Interviewer: A leucine stands among small alanines on a helix of our target, an antibiotic biosynthesis monooxygenase from Paracoccaceae. The binder is a nanobody, and both chains are numbered sequentially.

Target: MTFQLHIRTPKDIAQAARAEQRAQIVAAVDTHIEARARMLGYNSAVSCVSYRASKVQSWVDEAETFSAWRDSVWEALIALCAEPGDGEAPLPDAESVIAALPVWPG

Starting nanobody: QVQLVESGGGLVQAGGSLRLSCVVSGSIASNYIMGWYRQAPGKQRELVAAITSEGRTLYVDSVKGRFTISKDNAKKTVYLQMNSLKPEDTADYFCNLKDVRRPGEDVWGQGTQVTVSS

In silico complex, binder last:
């Protein structure tokens, strides 16, 4: 374990704030996805996705729809939050981000 | 291979309006996010507004209700209508294109300056 004394610059402060905002957004998106799984009657998103291997076609269809939607949500979030060249730009608030993500198709 | 060209910047009095345009040349992926960023001198570049290929929009709090992002698919153009401009909106405004399947490979325009005088 290495400890370094580091003088905080404006760039360091901006990077820390961006990382904190990103963490808040990721947590909110995860909650958003889990809430959808619970609305569909599953205990979790992982439980919902597990039915992709079922022999009951209607369960497979729902799990595939959910999995595809979840993937599209994360793809959009990663693209939206990917670092621009400077890597320090502030991120929008979590509610605004969720409003712009792919909507549930059902 | 894809290029973005901004226009519409200029000098305007506080309370005034400007409309920025961003014309895309080249092929655009079917699943994209286009947006406007701005950078004031000595400050970091920040997102202002974004629009997805499906037409969903996102705005930062400081511009909600004053700015509107829109697109015209036939013209391959994205617009930013800026109303009720404030001196704090003074910045270089940059158009950005993200391919959702290629994160971190953004395309940027050259920027257009917006100056809002009090």

Designer: That is the target's Leu80, near an acidic, proline-rich loop. All structures and outcomes here are computed, not measured.

Interviewer: I need a binder at least as good as the start. Does R56L, L58V, G104Y clear that bar?

Designer: In CDR2, Arg56 hydrogen-bonds to the target backbone at Ala99 and Leu101, while Leu58 rests on target Pro92, Ser96, Val97 and Ala100. CDR3's Gly104 grazes target Ala82. The mutant is predicted to fall far short, with no reliable pose. Leucine cannot make arginine's hydrogen bonds, which may contribute.

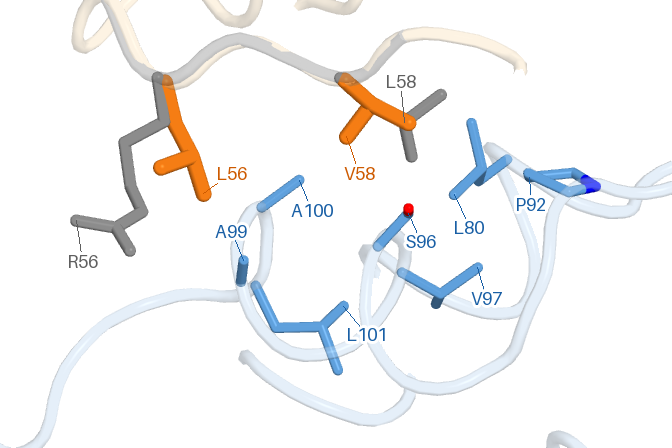
R56L and L58V overlaid on the starting pose near target Pro92 and Ala100, with old side chains gray, new ones orange and target residues blue. Here and below, any dashes link polar atoms that lie close in one sampled model; the description keeps to bonds found in a majority of the models.

Interviewer: Would P103R with G104H help or hurt?

Designer: CDR3's Pro103 lies against target Ile78, and Gly104 skims Ala82. The pair is predicted to hurt, and its placement is uncertain. Replacing proline and glycine together may reshape the loop.

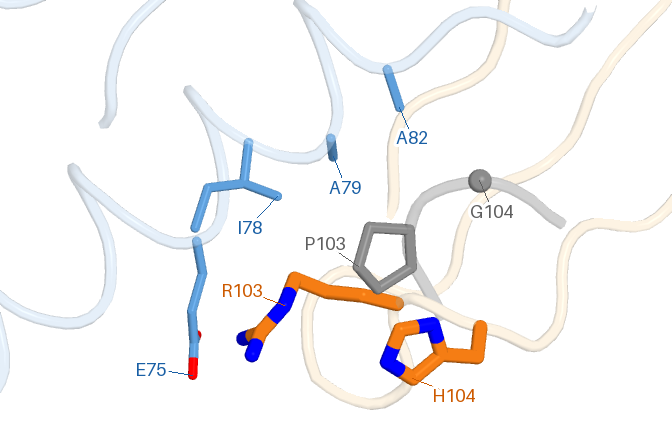
P103R and G104H near target Ile78 and Ala82.

Interviewer: Is I33H, T52D, L58G neutral for binding?

Designer: CDR1's Ile33 contacts target Leu80, Thr52 brushes Ala100, and Leu58 covers the Pro92 patch. No, it is modelled as very detrimental, without a dependable pose. Losing two hydrophobic side chains is a plausible cause.

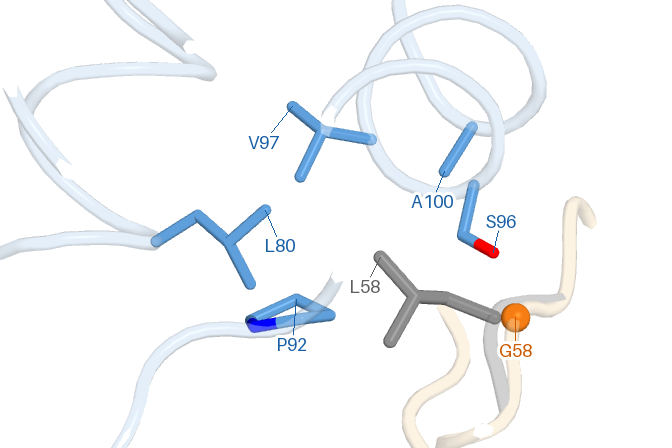
L58G overlaid on the starting pose near target Pro92 and Val97.

Interviewer: Does L58V, G104Y, D106S at least match the start?

Designer: Leu58 and Gly104 sit as before, and CDR3's Asp106 has no stable partner. It is predicted to surpass the start and becomes the current lead. Val58 keeps target Pro92 and Ser96, Tyr104 leans on Ala82, and Ser106 stays free. Binder Ile33 gains target Ala79, Pro103 shifts from Ile78 to Ala79, and Lys98 moves its packing from Ala79 to Ala82. Two of these changes also accompanied R56L, so keeping Arg56, adding Ser106, or both probably make the difference.

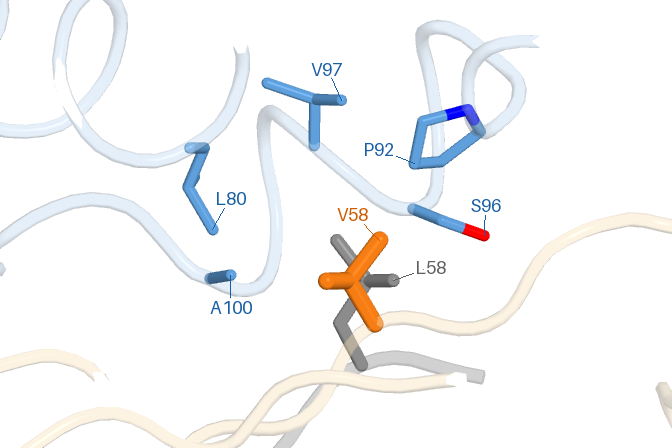
L58V near target Pro92 and Ser96.

Interviewer: What would V100R with R101N do to the interaction?

Designer: CDR3's Val100 sits against target Glu75 and Ala79, and Arg101 just reaches Glu75. The prediction is a large loss, with no convincing pose. Despite the nearby acid, arginine may be too bulky for valine's place.

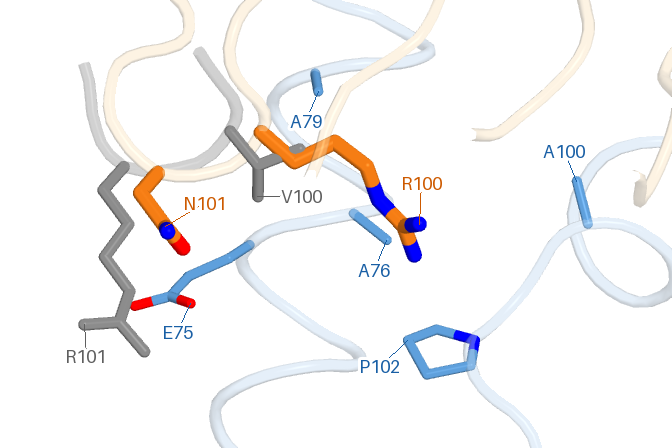
V100R and R101N near target Glu75 and Ala79.

Interviewer: Is R56K, K98E, Y104N a neutral combination?

Designer: Arg56 now rests on target Ala100 and Tyr104 on Ala82, while CDR3's Lys98 hydrogen-bonds to the backbone of Ala79 and Ala82. No, it computes as far worse and cannot be placed reliably. Glutamate cannot donate those bonds, and the acidic loop could repel it.

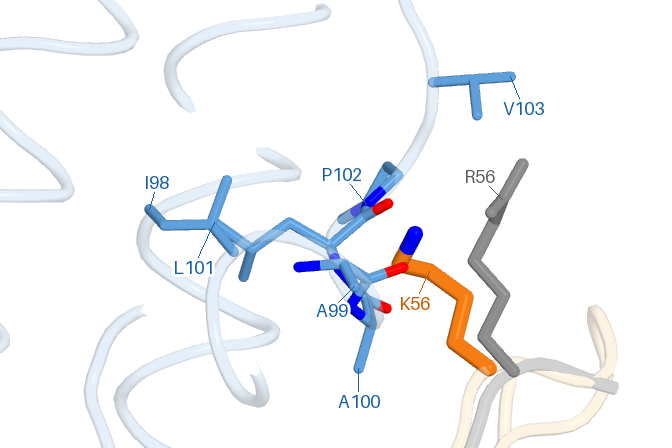
R56K overlaid on the lead's pose near target Ala100 and Leu101.

Interviewer: Does R56N alone keep up with the current lead?

Designer: Arg56 contacts target Ala100. The mutant is predicted to fall short. Asn56 touches Ala100 too, so contacts don't explain the drop, though arginine's reach or charge may matter.

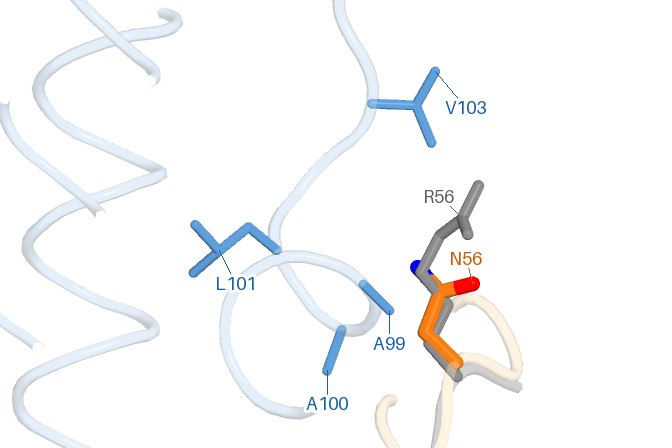
R56N near target Ala100 and Val103.

Interviewer: Would I33V, R101A, Y104N help or hurt?

Designer: Ile33 covers target Ala79 and Leu80, Arg101 brushes Glu75, and Tyr104 meets Ala82. They are expected to hurt badly, leaving the pose unresolved. All three side chains shrink, perhaps leaving too little against the helix.

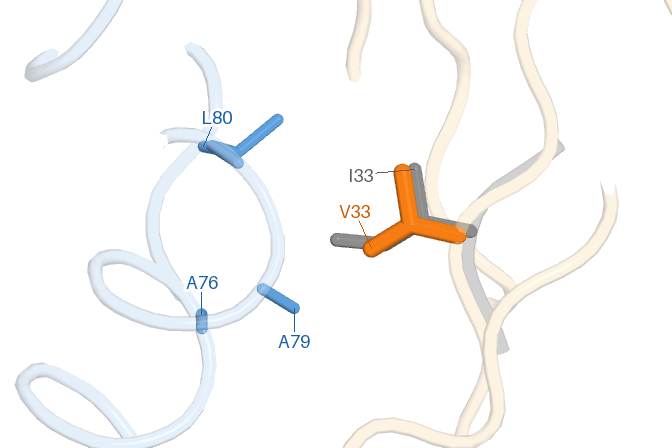
I33V near target Ala79 and Leu80.

Interviewer: Is binding indifferent to I33Y, Y59N, R101T?

Designer: Ile33 and Arg101 face that same helix, and CDR2's Tyr59 grazes target Pro92. No, the predicted loss is large, and no trustworthy pose emerges. A ring at 33 might crowd the helix, but it isn't tested alone.

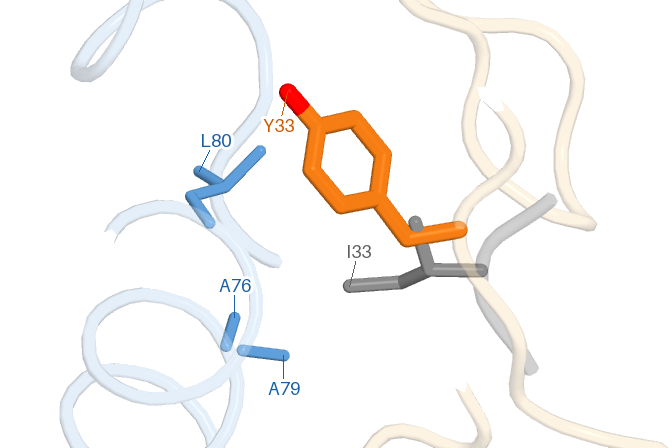
I33Y near target Ala79 and Leu80.

Interviewer: Does T57Y, V58M, K98Y meet the standard?

Designer: CDR2's Thr57 skims target Ser96 and Ala100, Val58 contacts Pro92 and Ser96, and Lys98 bonds to the helix backbone. It is predicted to miss by far, with its docking unsettled. Added bulk or the missing lysine could be responsible.

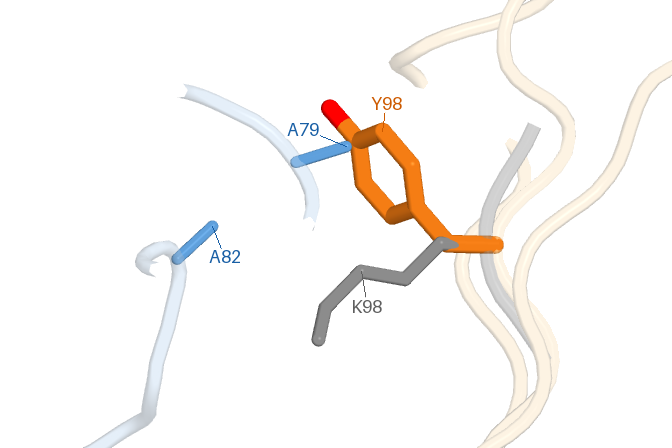
K98Y overlaid on the lead's pose near target Ala79 and Ala82.

Interviewer: Would K98W by itself help or hurt?

Designer: Lys98 donates hydrogen bonds to target Ala79 and Ala82. The change is predicted to hurt severely, with no credible pose. Carbonyls at a helix's end welcome a positive amine, which tryptophan, tyrosine and glutamate all lack.

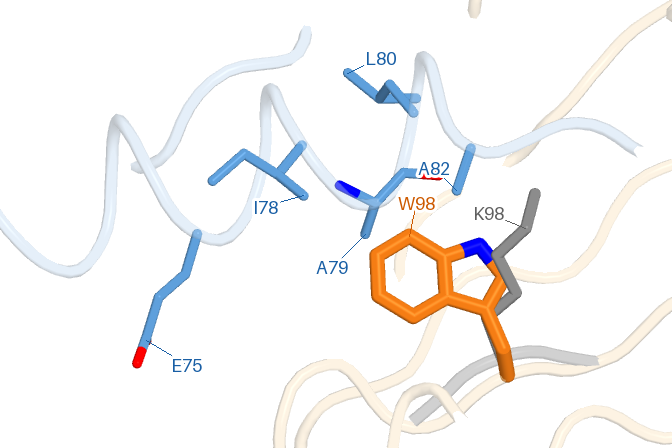
K98W overlaid on the lead's pose near target Ala79, Leu80 and Ala82.

Interviewer: Is E54K neutral?

Designer: CDR2's Glu54 only brushes target Pro102. No, it is modelled as strongly detrimental, and the pose becomes uncertain. So faint a contact doesn't explain that.

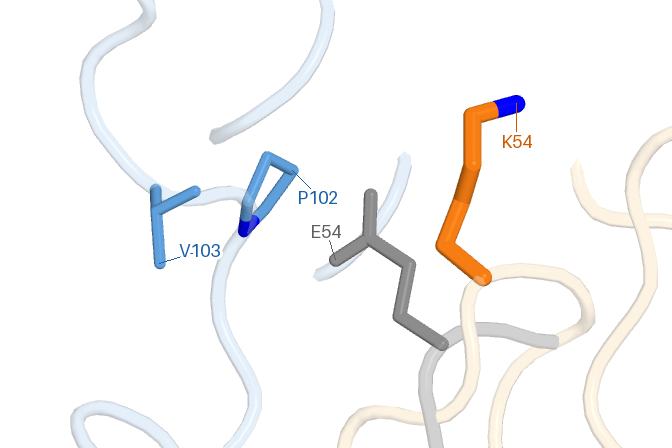
E54K near target Pro102 and Val103.

Interviewer: Does R56G, R101F, P103L clear the bar?

Designer: Arg56 meets target Ala100, Arg101 grazes Glu75, and Pro103 rests on Ala79. In prediction it falls far below, with no firm placement. Removing two arginines may weaken attraction to this acidic site.

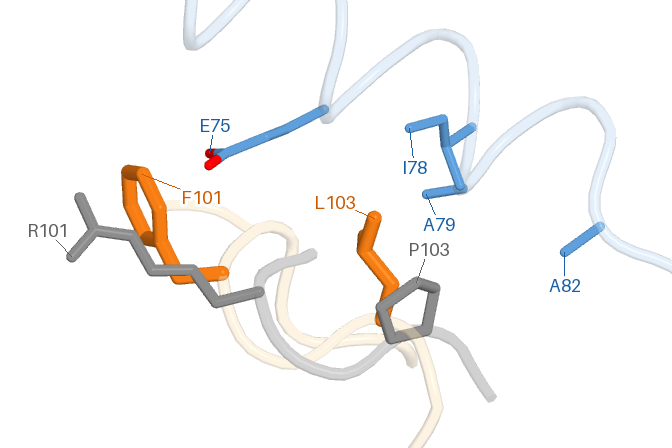
P103L and R101F near target Glu75 and Ala79.

Interviewer: Would R56S, Y59L, P103S aid or harm the interaction?

Designer: The original residues touch target Ala100, Pro92 (lightly) and Ala79, respectively. Heavy harm is predicted, without a usable pose. The serines may give up both arginine's reach and proline's rigidity.

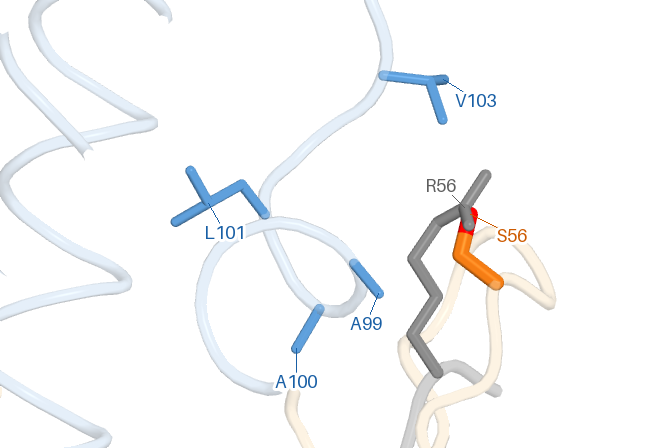
R56S near target Ala100 and Leu101.

Interviewer: Is I33V with P103S neutral?

Designer: Ile33 and Pro103 share target Ala79, and Ile33 also contacts Leu80. No, it computes as much worse, with placement in doubt. Trimming both probably loosens the hydrophobic fit.

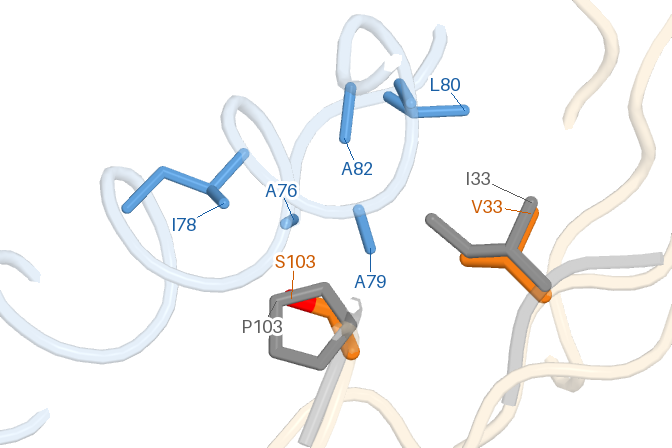
I33V and P103S near target Ala79 and Leu80.

Interviewer: Is A29P with Y104D at least as good as the current lead?

Designer: CDR1's Ala29 has no lasting contact, and Tyr104 lies on target Ala82. The pair is predicted to surpass it and is carried forward. Neither new residue holds a contact. Framework Val60 gains target Pro92, while Lys98 loses its bond to Ala79. Proline might stiffen CDR1, but neither change is isolated.

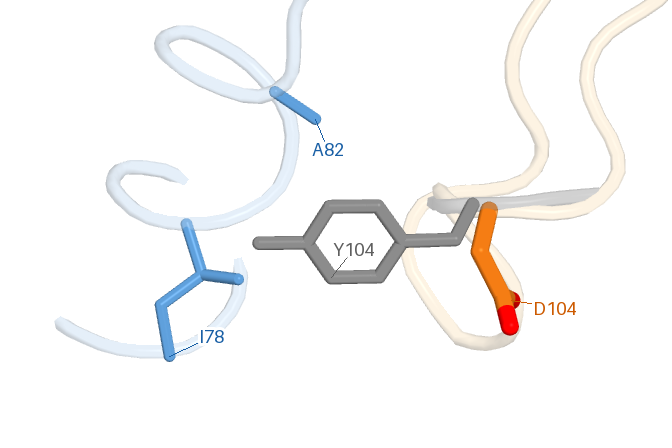
Y104D near target Ile78 and Ala82.

Interviewer: Would I33T, R56Y, K98Q help or hurt?

Designer: Ile33 covers target Ala79 and Leu80, Arg56 now bonds to the backbone of Ala100 and Leu101, and Lys98 to that of Ala82. They are predicted to hurt greatly, with no dependable pose. A hydrophobic contact and two charged donors are altered at once, so any could matter.

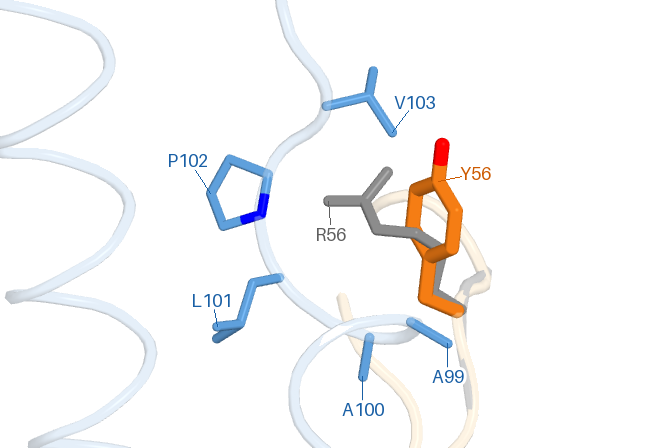
R56Y overlaid on the lead's pose near target Ala100 and Leu101.

Interviewer: Is Y59S neutral for binding?

Designer: Tyr59 only skims target Pro92. No, it is predicted to be beneficial and becomes the current lead. Ser59 skims Pro92 too, while binder Arg56 gains packing on target Val103. Removing the ring may let CDR2 settle differently.

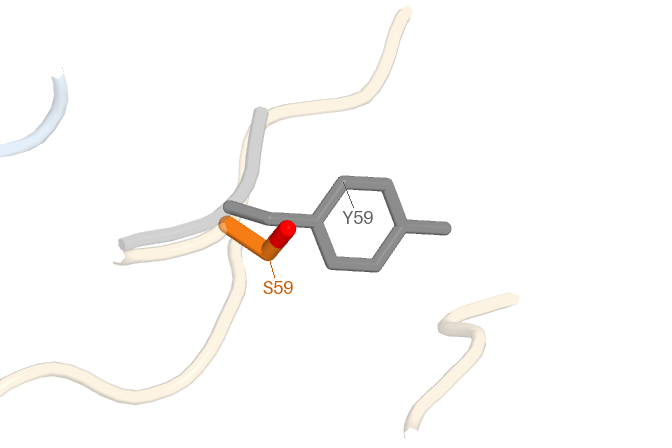
Y59S, with no target residue close enough to be drawn.

Interviewer: Which design is best overall?

Designer: That one, carrying A29P, L58V, Y59S, G104D and D106S. Its predicted binding is far better than the start's, with moderate confidence in the interface.

Final nanobody: QVQLVESGGGLVQAGGSLRLSCVVSGSIPSNYIMGWYRQAPGKQRELVAAITSEGRTVSVDSVKGRFTISKDNAKKTVYLQMNSLKPEDTADYFCNLKDVRRPDESVWGQGTQVTVSS

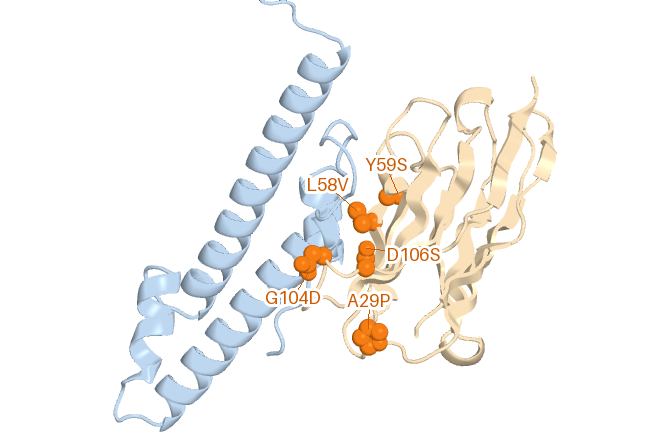
The final complex, with the target pale blue, the binder pale orange and changed side chains as orange spheres.

Interviewer: What does this target want from a binder?

Designer: The predictions favor long, positive side chains that reach its backbone: Lys98 to target Ala79 and Ala82, and Arg56 to Ala100 and Leu101. Each has support from a single change.

They also favor compact hydrophobic residues, though that evidence comes from combined changes. Binder Ile33, Val100 and Pro103 cluster around target Ala79, and Val58 lies on Leu80, Pro92, Ser96, Val97 and Ala100. The framework covers the long loop, with Arg45 and Trp108 on target Pro84, Leu47 and Val60 on Pro92, Gln44 bonding to the Asp86 backbone, and Lys64 forming a salt bridge with Asp93.

Serine is favored over tyrosine at 59, and 104 needs no steady contact. The predictions argue against replacing Arg56 or Lys98, reversing Glu54's charge, or disturbing the hydrophobic cluster on the helix.